# Tuning a nanobody against a CR-type domain-containing protein

The nanobody covered a patch of loops on its target, a CR-type domain-containing protein. Leucines, prolines and a tryptophan offered nonpolar surface there, interspersed with charged side chains and exposed backbone.

Target sequence: MERIECAFCDAMGLDPFKIPSPLSKCQVCWGRGTVSVSVREKTIKCVYCNGSGAHPELRLTCPVCWGKGVVAVENQTMRCPECGGSGKAPESKLPCLRCDGKGVIARSD

Starting nanobody: QVQLVESGGGLVQAGGSLRLSCAASGSILSISNVGWYRQAPGKQRELVAAIYRRGIIGYADSVKGRFTLSRDNAKNTVYLQMNSLKPEDTAVYYCNVASNKPYWGQGTQVTVSS

A model of the two together, with the target as the first chain:
Amino acid sequence: MERIECAFCDAMGLDPFKIPSPLSKCQVCWGRGTVSVSVREKTIKCVYCNGSGAHPELRLTCPVCWGKGVVAVENQTMRCPECGGSGKAPESKLPCLRCDGKGVIARSD
Amino acid sequence: QVQLVESGGGLVQAGGSLRLSCAASGSILSISNVGWYRQAPGKQRELVAAIYRRGIIGYADSVKGRFTLSRDNAKNTVYLQMNSLKPEDTAVYYCNVASNKPYWGQGTQVTVSS
Repeated sequence: MERIECAFCDAMGLDPFKIPSPLSKCQVCWGRGTVSVSVREKTIKCVYCNGSGAHPELRLTCPVCWGKGVVAVENQTMRCPECGGSGKAPESKLPCLRCDGKGVIARSD
Repeated sequence: QVQLVESGGGLVQAGGSLRLSCAASGSILSISNVGWYRQAPGKQRELVAAIYRRGIIGYADSVKGRFTLSRDNAKNTVYLQMNSLKPEDTAVYYCNVASNKPYWGQGTQVTVSS
């Protein structure tokens, strides 16, 4: 495993929405400022939150990357045809069902 | 091969309720993202409610507070409870299961009259 900066708290270790208080530890990294990612998996920036680790509209962690700012993908991928790579379902802005909000799907060739 | 059967559509007066069901062959609903889409004539298909395999449930703003999605893993079925229906909810509703490839039901018509 390797460690990367926690996207949700911008490596500060404190809850970015200050919930329940301004001293609350970041719920993603538990105050460390960093999170672990597997070295065995290809990762890409989470397109749903644009790498921020935060839900685009709510004061919550990103439902796709869970606050890490990156997502694991298959080694060979193609742009998701349902969402066009945005990670968002058309019209509703929910995470795309087909690609699980990742913007890419496994290439089957 | 996964087969999806939607049911529960019909004609209802505004303010009424319907419960849609999507039954799947096999246990795929418990391990997949599942959603309900709707499409009215001349409009793009809209994802209105989804349950993601990570346990997150999401609703489109147009249906929040009125629609409730639930899953019964023992029956391999997901339900969409639609309350306080409006004429603008009139559409064909499709169940979608997203695994390696998407599986779609045939659709069930919901018509809300004023």

All structures and binding effects described here were predicted by computation, and none was measured. Residues are numbered sequentially along each chain, without an antibody numbering scheme.

At the start, the binder's Asn33 (CDR1), Leu47 (framework), Tyr52 (CDR2), Asn96 and Ala98 (both CDR3) surrounded target Leu97. Binder Arg54 lay against target Trp66, and binder Pro102 against target Arg98. Each trial changed the baseline, meaning the best nanobody so far, and was compared with it.

## Trial 1: serine in place of Asn33, asparagine in place of Arg54

The modelled interface improved. In CDR1, Ser33 gave up a hydrogen bond to the backbone of target Leu97, but still touched that residue and bonded to target Asp100. In CDR2, Asn54 stayed against target Trp66 and added a hydrogen bond to the backbone of target Pro63, a role that suits a short amide. Binder Tyr37 also gained contact with target Leu97. Neither change could be credited alone, and both entered the baseline.

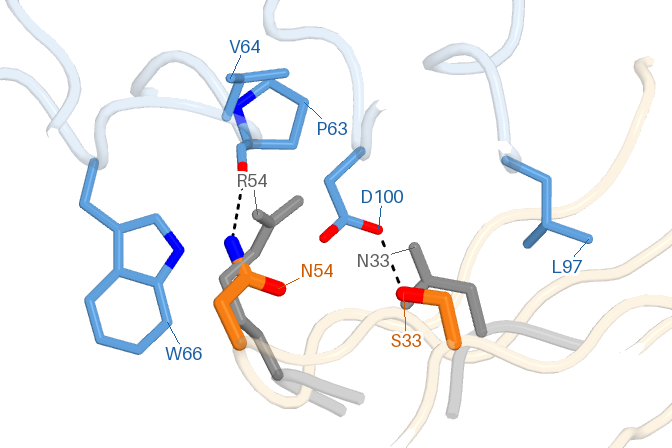
Asparagine in place of Arg54 and serine in place of Asn33 (old gray, new orange), with target Pro63, Trp66, Leu97 and Asp100 (blue). Each close-up shows one of several predicted models, with close polar atoms joined by dashes; the text goes by what most predictions agree on, which may be fewer bonds.

## Trial 2: aspartate in place of Gly58, aspartate in place of Asn96

This pair ranked worse and was dropped. Asp58 in CDR2 leaned on target Leu94, while Asp96 traded contact with target Leu97 for a salt bridge to target Arg98. Binder Tyr37 gained a hydrogen bond to target Glu82, but binder Ser33 and Ala98 lost target Leu97, and binder Pro102 lost target Arg98. The new polar contacts apparently could not repay the lost packing.

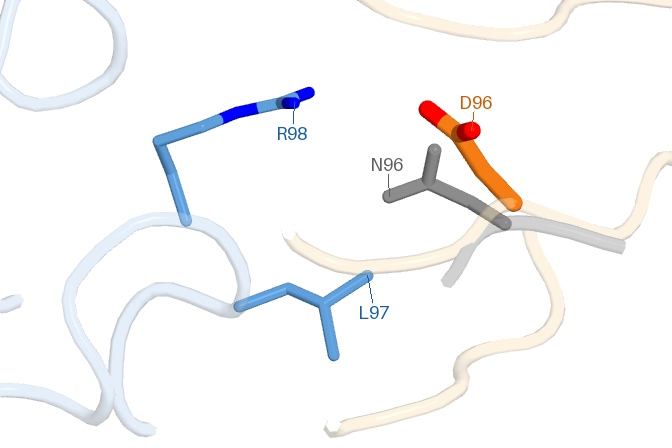
Aspartate in place of Asn96, with target Leu97 and Arg98.

## Trial 3: threonine in place of Tyr52, aspartate in place of Lys101

These changes were predicted to be very harmful. Tyr52 had covered target Pro95 and Leu97 and hydrogen-bonded to the proline's backbone, whereas Lys101 in CDR3 only grazed target Arg98. The variant could not be placed reliably, so its contacts were unknown. Threonine was plausibly too short to do the tyrosine's work.

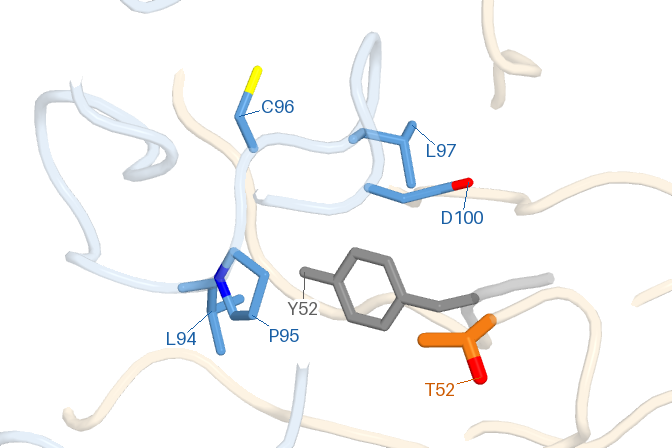
Threonine in place of Tyr52, overlaid on the baseline pose, with target Pro95 and Leu97.

## Trial 4: serine in place of Gly35, aspartate in place of Asn54

The variant ranked far worse, and no dependable binding arrangement emerged. Gly35 in CDR1 had scarcely reached target Leu97. Aspartate resembles asparagine in shape but lacks its side-chain hydrogen-bond donor, so it may have forfeited the bond to target Pro63. Crowding by the new serine was another possibility.

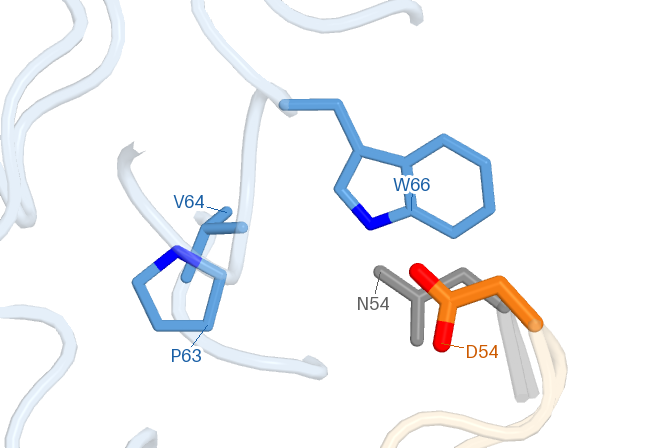
Aspartate in place of Asn54, overlaid on the baseline pose, with target Pro63, Val64 and Trp66.

## Trial 5: threonine in place of Tyr52, glycine in place of Tyr59

Together these were predicted to destabilize the complex severely, and the binder's position was again uncertain. Tyr59 in CDR2 had only brushed target Leu94, though glycine could have loosened the local backbone. The threonine shared with trial 3 cast more suspicion on the loss of Tyr52 from target Pro95 and Leu97.

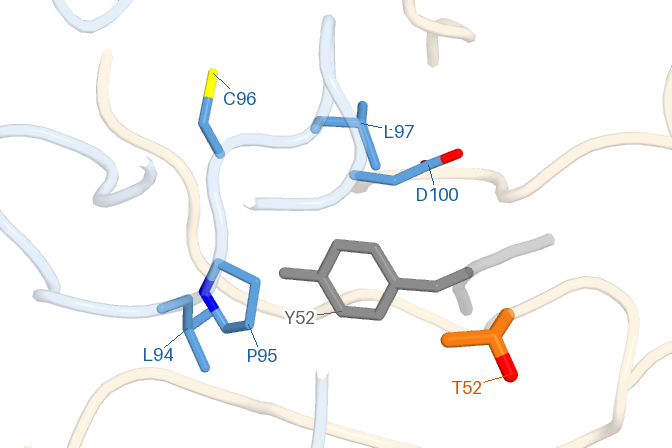
Threonine in place of Tyr52, superimposed on the baseline pose, with target Leu94, Pro95 and Leu97.

## Trial 6: glutamine in place of Gly58, phenylalanine in place of Tyr59

The ranking hardly moved, and the baseline stood. Gln58 reached target Pro63, while Phe59, like the tyrosine, only skimmed target Leu94. Binder Tyr37 lost its contact with target Leu97. The hydroxyl of Tyr59 appeared dispensable.

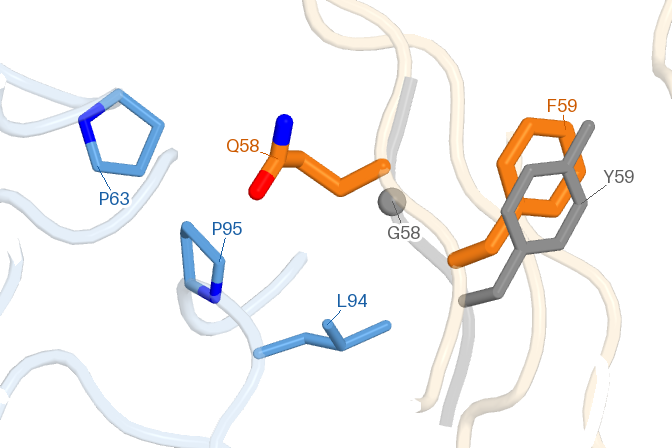
Glutamine in place of Gly58 and phenylalanine in place of Tyr59, with target Pro63 and Leu94.

## Trial 7: asparagine in place of Ser33, phenylalanine in place of Tyr52

The modelled interface deteriorated sharply. Phe52 still covered target Pro95 and Leu97 but, lacking a hydroxyl, lost the backbone hydrogen bond. Asn33 regained its bond to target Leu97. Binder Ala50 joined that leucine as binder Tyr37 and Asn96 left it, and binder Ile56 met target Pro63 as binder Asn54 lost its bond there. Since the starting design had accommodated Asn33, the missing hydroxyl was the likelier cause, although it was not tested alone.

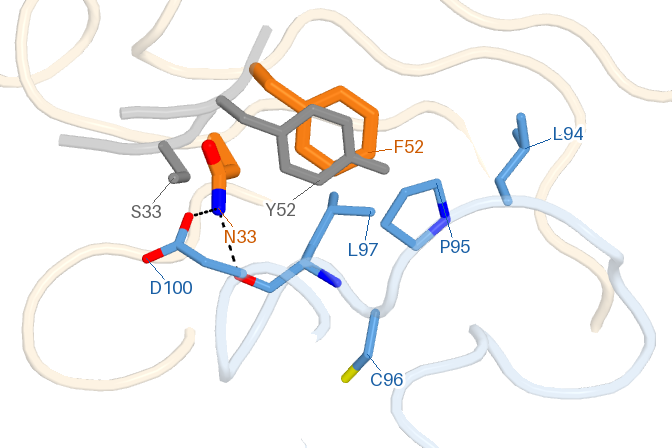
Phenylalanine in place of Tyr52 and asparagine in place of Ser33, with target Pro95, Leu97 and Asp100.

## Trial 8: valine in place of Ile56, valine in place of Ala98

The two valines were predicted to stabilize the complex. In CDR2, Ile56 had rested on target Trp66, and Val56 touched target Pro63 as well. In CDR3, Val98 kept alanine's contact with target Leu97 and extended to target Arg98. Binder Arg45, in the framework, gained a salt bridge to target Glu82. A closer nonpolar fit at either site may have explained the gain, and both changes joined the baseline.

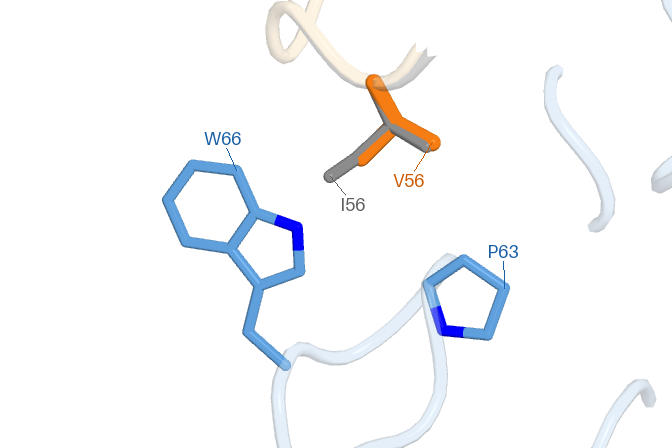
Valine in place of Ile56, with target Pro63 and Trp66.

## Trial 9: isoleucine in place of Val34, proline in place of Ala50

This pair was predicted to be harmless but was not adopted. Residue 34 in CDR1 remained at the margin of target Leu97. In CDR2, Ala50 had made little contact, and Pro50 settled against target Leu94. That gain was perhaps offset by losing the binder's Arg45 salt bridge and its Val56 contact with target Pro63.

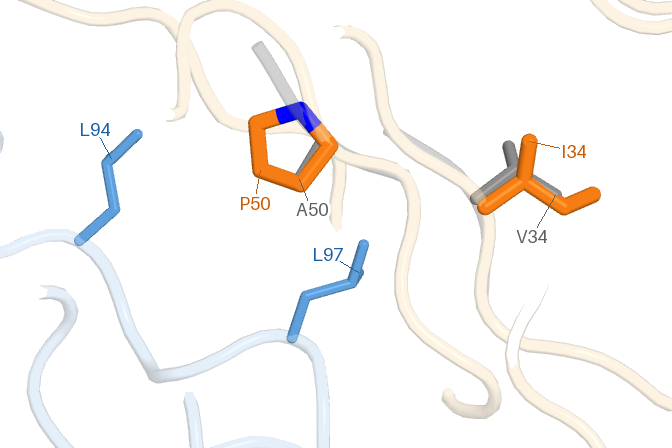
Proline in place of Ala50 and isoleucine in place of Val34, with target Leu94 and Leu97.

## Trial 10: lysine in place of Arg53, isoleucine in place of Asn96

The design ranked about level with the baseline, which was retained. Lys53 in CDR2 preserved arginine's salt bridge to target Asp100 and also pressed against it, though the binder's Arg45 salt bridge disappeared. Ile96 kept contact with target Leu97. Unlike the earlier aspartate, uncharged side chains at binder position 96 seemed compatible with that leucine.

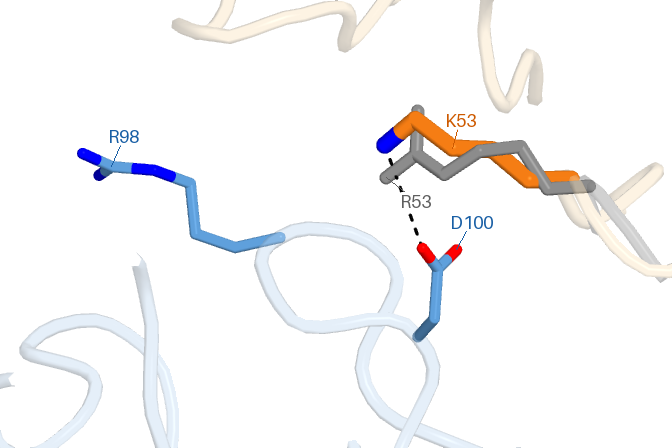
Lysine in place of Arg53, with target Arg98 and Asp100.

## Trial 11: proline in place of Val34, asparagine in place of Tyr52

A large destabilization was predicted, and the binder adopted a different pose. Asn52 left target Pro95 and Leu97 and hydrogen-bonded to the backbone of target Lys18 and Pro20, while Pro34 just grazed that lysine. Losing the aromatic ring, distorting the backbone with proline, or both could have undone the original fit.

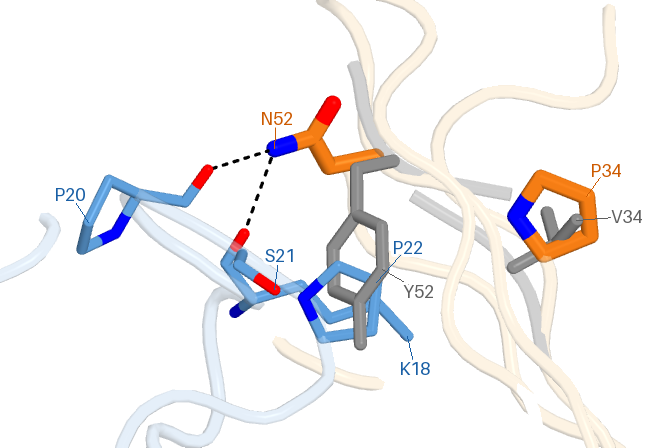
Asparagine in place of Tyr52 and proline in place of Val34, with the old binder overlaid on the new pose near target Lys18 and Pro20.

## Trial 12: arginine in place of Asn54, alanine in place of Val98

Restoring these starting residues was predicted to be harmful. Arg54 still lay on target Trp66 but bonded to the backbone of target Val64 instead of Pro63, and Ala98 fell short of target Arg98. The binder also lost its Arg45 salt bridge, its Leu47 contact with target Leu97 and its Val56 contact with target Pro63. This supported keeping Asn54 and Val98 without separating their effects.

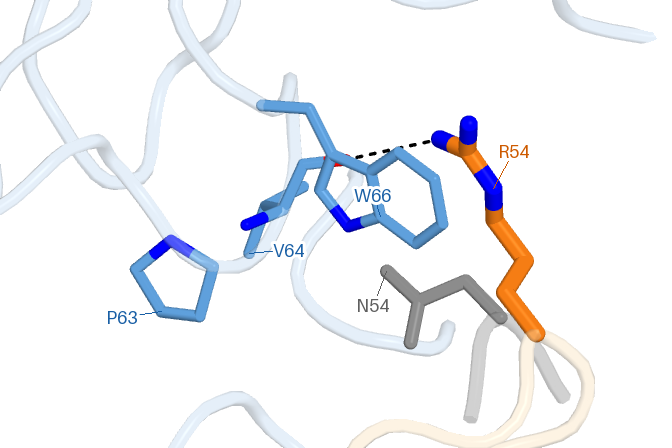
Arginine in place of Asn54, with target Pro63, Val64 and Trp66.

## Trial 13: leucine in place of Gly58, serine in place of Pro102

The modelled interface held steady, and neither change was kept. Leu58 reached target Pro63 and Pro95, which glycine had not, but binder Val56 lost target Pro63 and Ser102 retained little of proline's contact with target Arg98. Gains and losses may have cancelled.

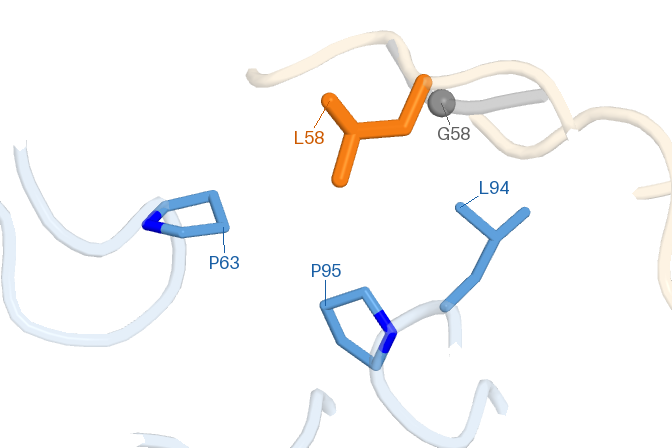
Leucine in place of Gly58, with target Pro63, Leu94 and Pro95.

## Trial 14: methionine in place of Val34, phenylalanine in place of Asn54

This combination ranked worse. Met34, like valine, had little contact with the target. Phe54 touched target Pro63 and Asp100 but surrendered both the backbone hydrogen bond and the contact with target Trp66. Nonpolar bulk seemed a poor substitute for the small amide, though methionine could have contributed.

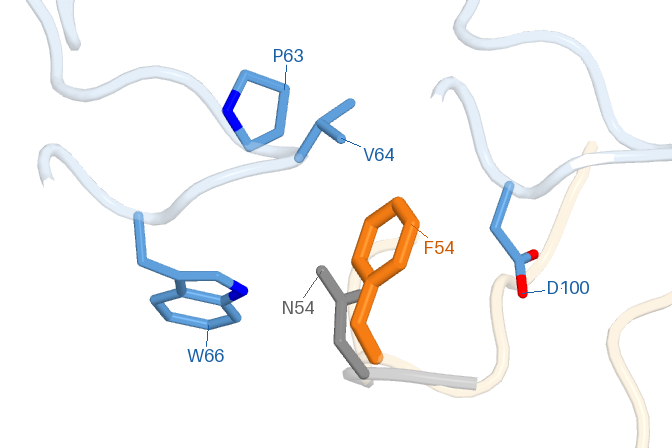
Phenylalanine in place of Asn54, with target Pro63, Trp66 and Asp100.

## Trial 15: aspartate in place of Val34, serine in place of Val56

The predicted effect was neutral, so the baseline stayed. Asp34 remained peripheral to target Leu97. Where valine had made nonpolar contacts, Ser56 hydrogen-bonded to target Trp66 and the backbone of target Pro63, still touching the proline. Binder Asn54 added a bond to the backbone of target Val64, and binder Arg53 pressed against target Asp100. Polar contacts apparently could stand in for some packing here.

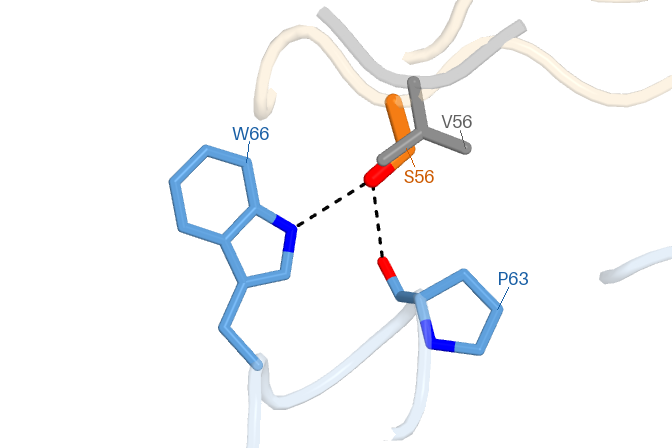
Serine in place of Val56, with target Pro63 and Trp66.

## Trial 16: histidine in place of Tyr52, tryptophan in place of Arg53

The result ranked far below the baseline, with no trustworthy placement on the target. Histidine probably could not match tyrosine's reach to the backbone of target Pro95, and tryptophan could not supply arginine's salt bridge to target Asp100. Either loss might have been responsible.

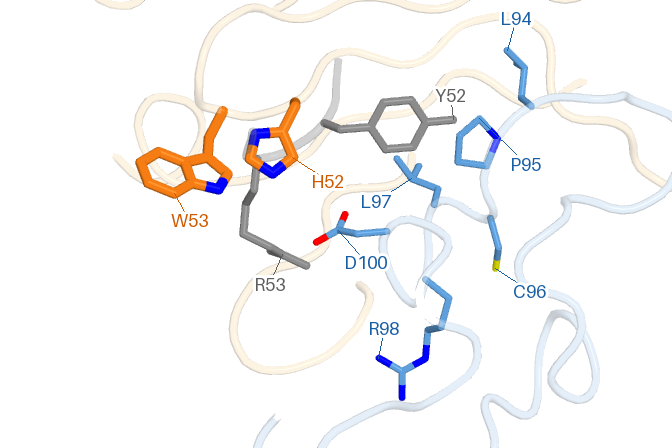
Histidine in place of Tyr52 and tryptophan in place of Arg53, overlaid on the baseline pose, with target Pro95, Leu97 and Asp100.

## Trial 17: asparagine in place of Ser33, methionine in place of Tyr52

These changes were predicted to destabilize the complex greatly. Met52 touched target Pro95, Leu97 and Asp100 but made no backbone hydrogen bond. Asn33 recovered its bond to target Leu97, while binder Asn96 lost that leucine and binder Glu46 lost target Glu91. As in trial 7, which also carried Asn33, packing alone seemed unable to replace the tyrosine.

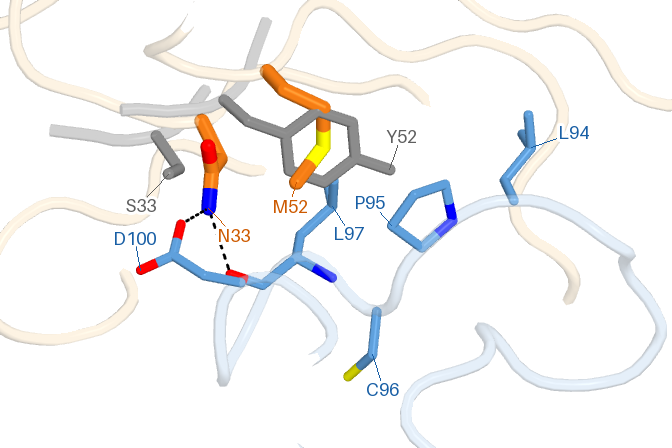
Methionine in place of Tyr52 and asparagine in place of Ser33, with target Pro95, Leu97 and Asp100.

## Trial 18: alanine in place of Gly58, phenylalanine in place of Tyr59

The ranking was essentially unchanged, and the pair was not carried forward. Both residues, like their predecessors, only brushed target Leu94. Binder Arg53 gained packing against target Asp100, while the binder lost its Arg45 salt bridge and its Leu47 contact with target Leu97.

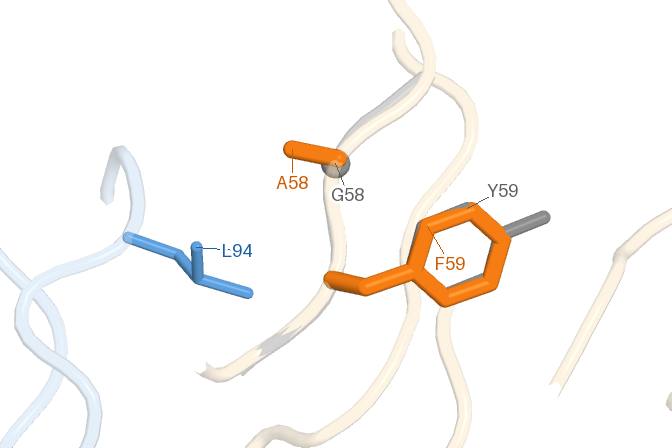
Alanine in place of Gly58 and phenylalanine in place of Tyr59, with target Leu94.

## The final design and what the predictions favored

The best design came from trial 8, with serine in place of Asn33, asparagine in place of Arg54, and valine in place of both Ile56 and Ala98. It ranked far better than the start, and its interface was predicted with moderate confidence.

Final nanobody: QVQLVESGGGLVQAGGSLRLSCAASGSILSISSVGWYRQAPGKQRELVAAIYRNGVIGYADSVKGRFTLSRDNAKNTVYLQMNSLKPEDTAVYYCNVVSNKPYWGQGTQVTVSS

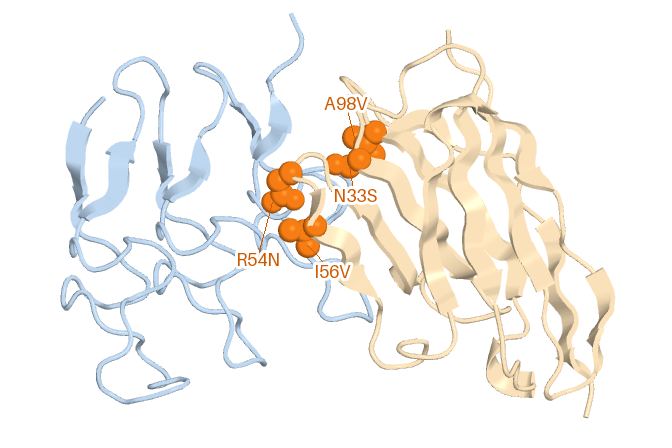
The final complex, with the target pale blue, the binder pale orange and side chains differing from the start as orange spheres.

The predictions favored a binder that enclosed target Leu97 with uncharged side chains, here Ser33, Leu47, Tyr52, Asn96 and Val98, and hydrogen-bonded to exposed loop backbone. Binder Tyr52 did both jobs, and every variant lacking it ranked far worse, although each carried a second change. Binder position 54 did best with a small neutral amide bonding to target Pro63. A positive residue at binder position 53 complemented target Asp100, and valine or serine at 56 suited target Pro63 and Trp66.

Binder positions 34, 58 and 59 tolerated some variety without predicted benefit. The changes to avoid, on these paired comparisons, were replacing Tyr52, putting charge or bulk at position 54, and trading packing around target Leu97 for a salt bridge from binder position 96.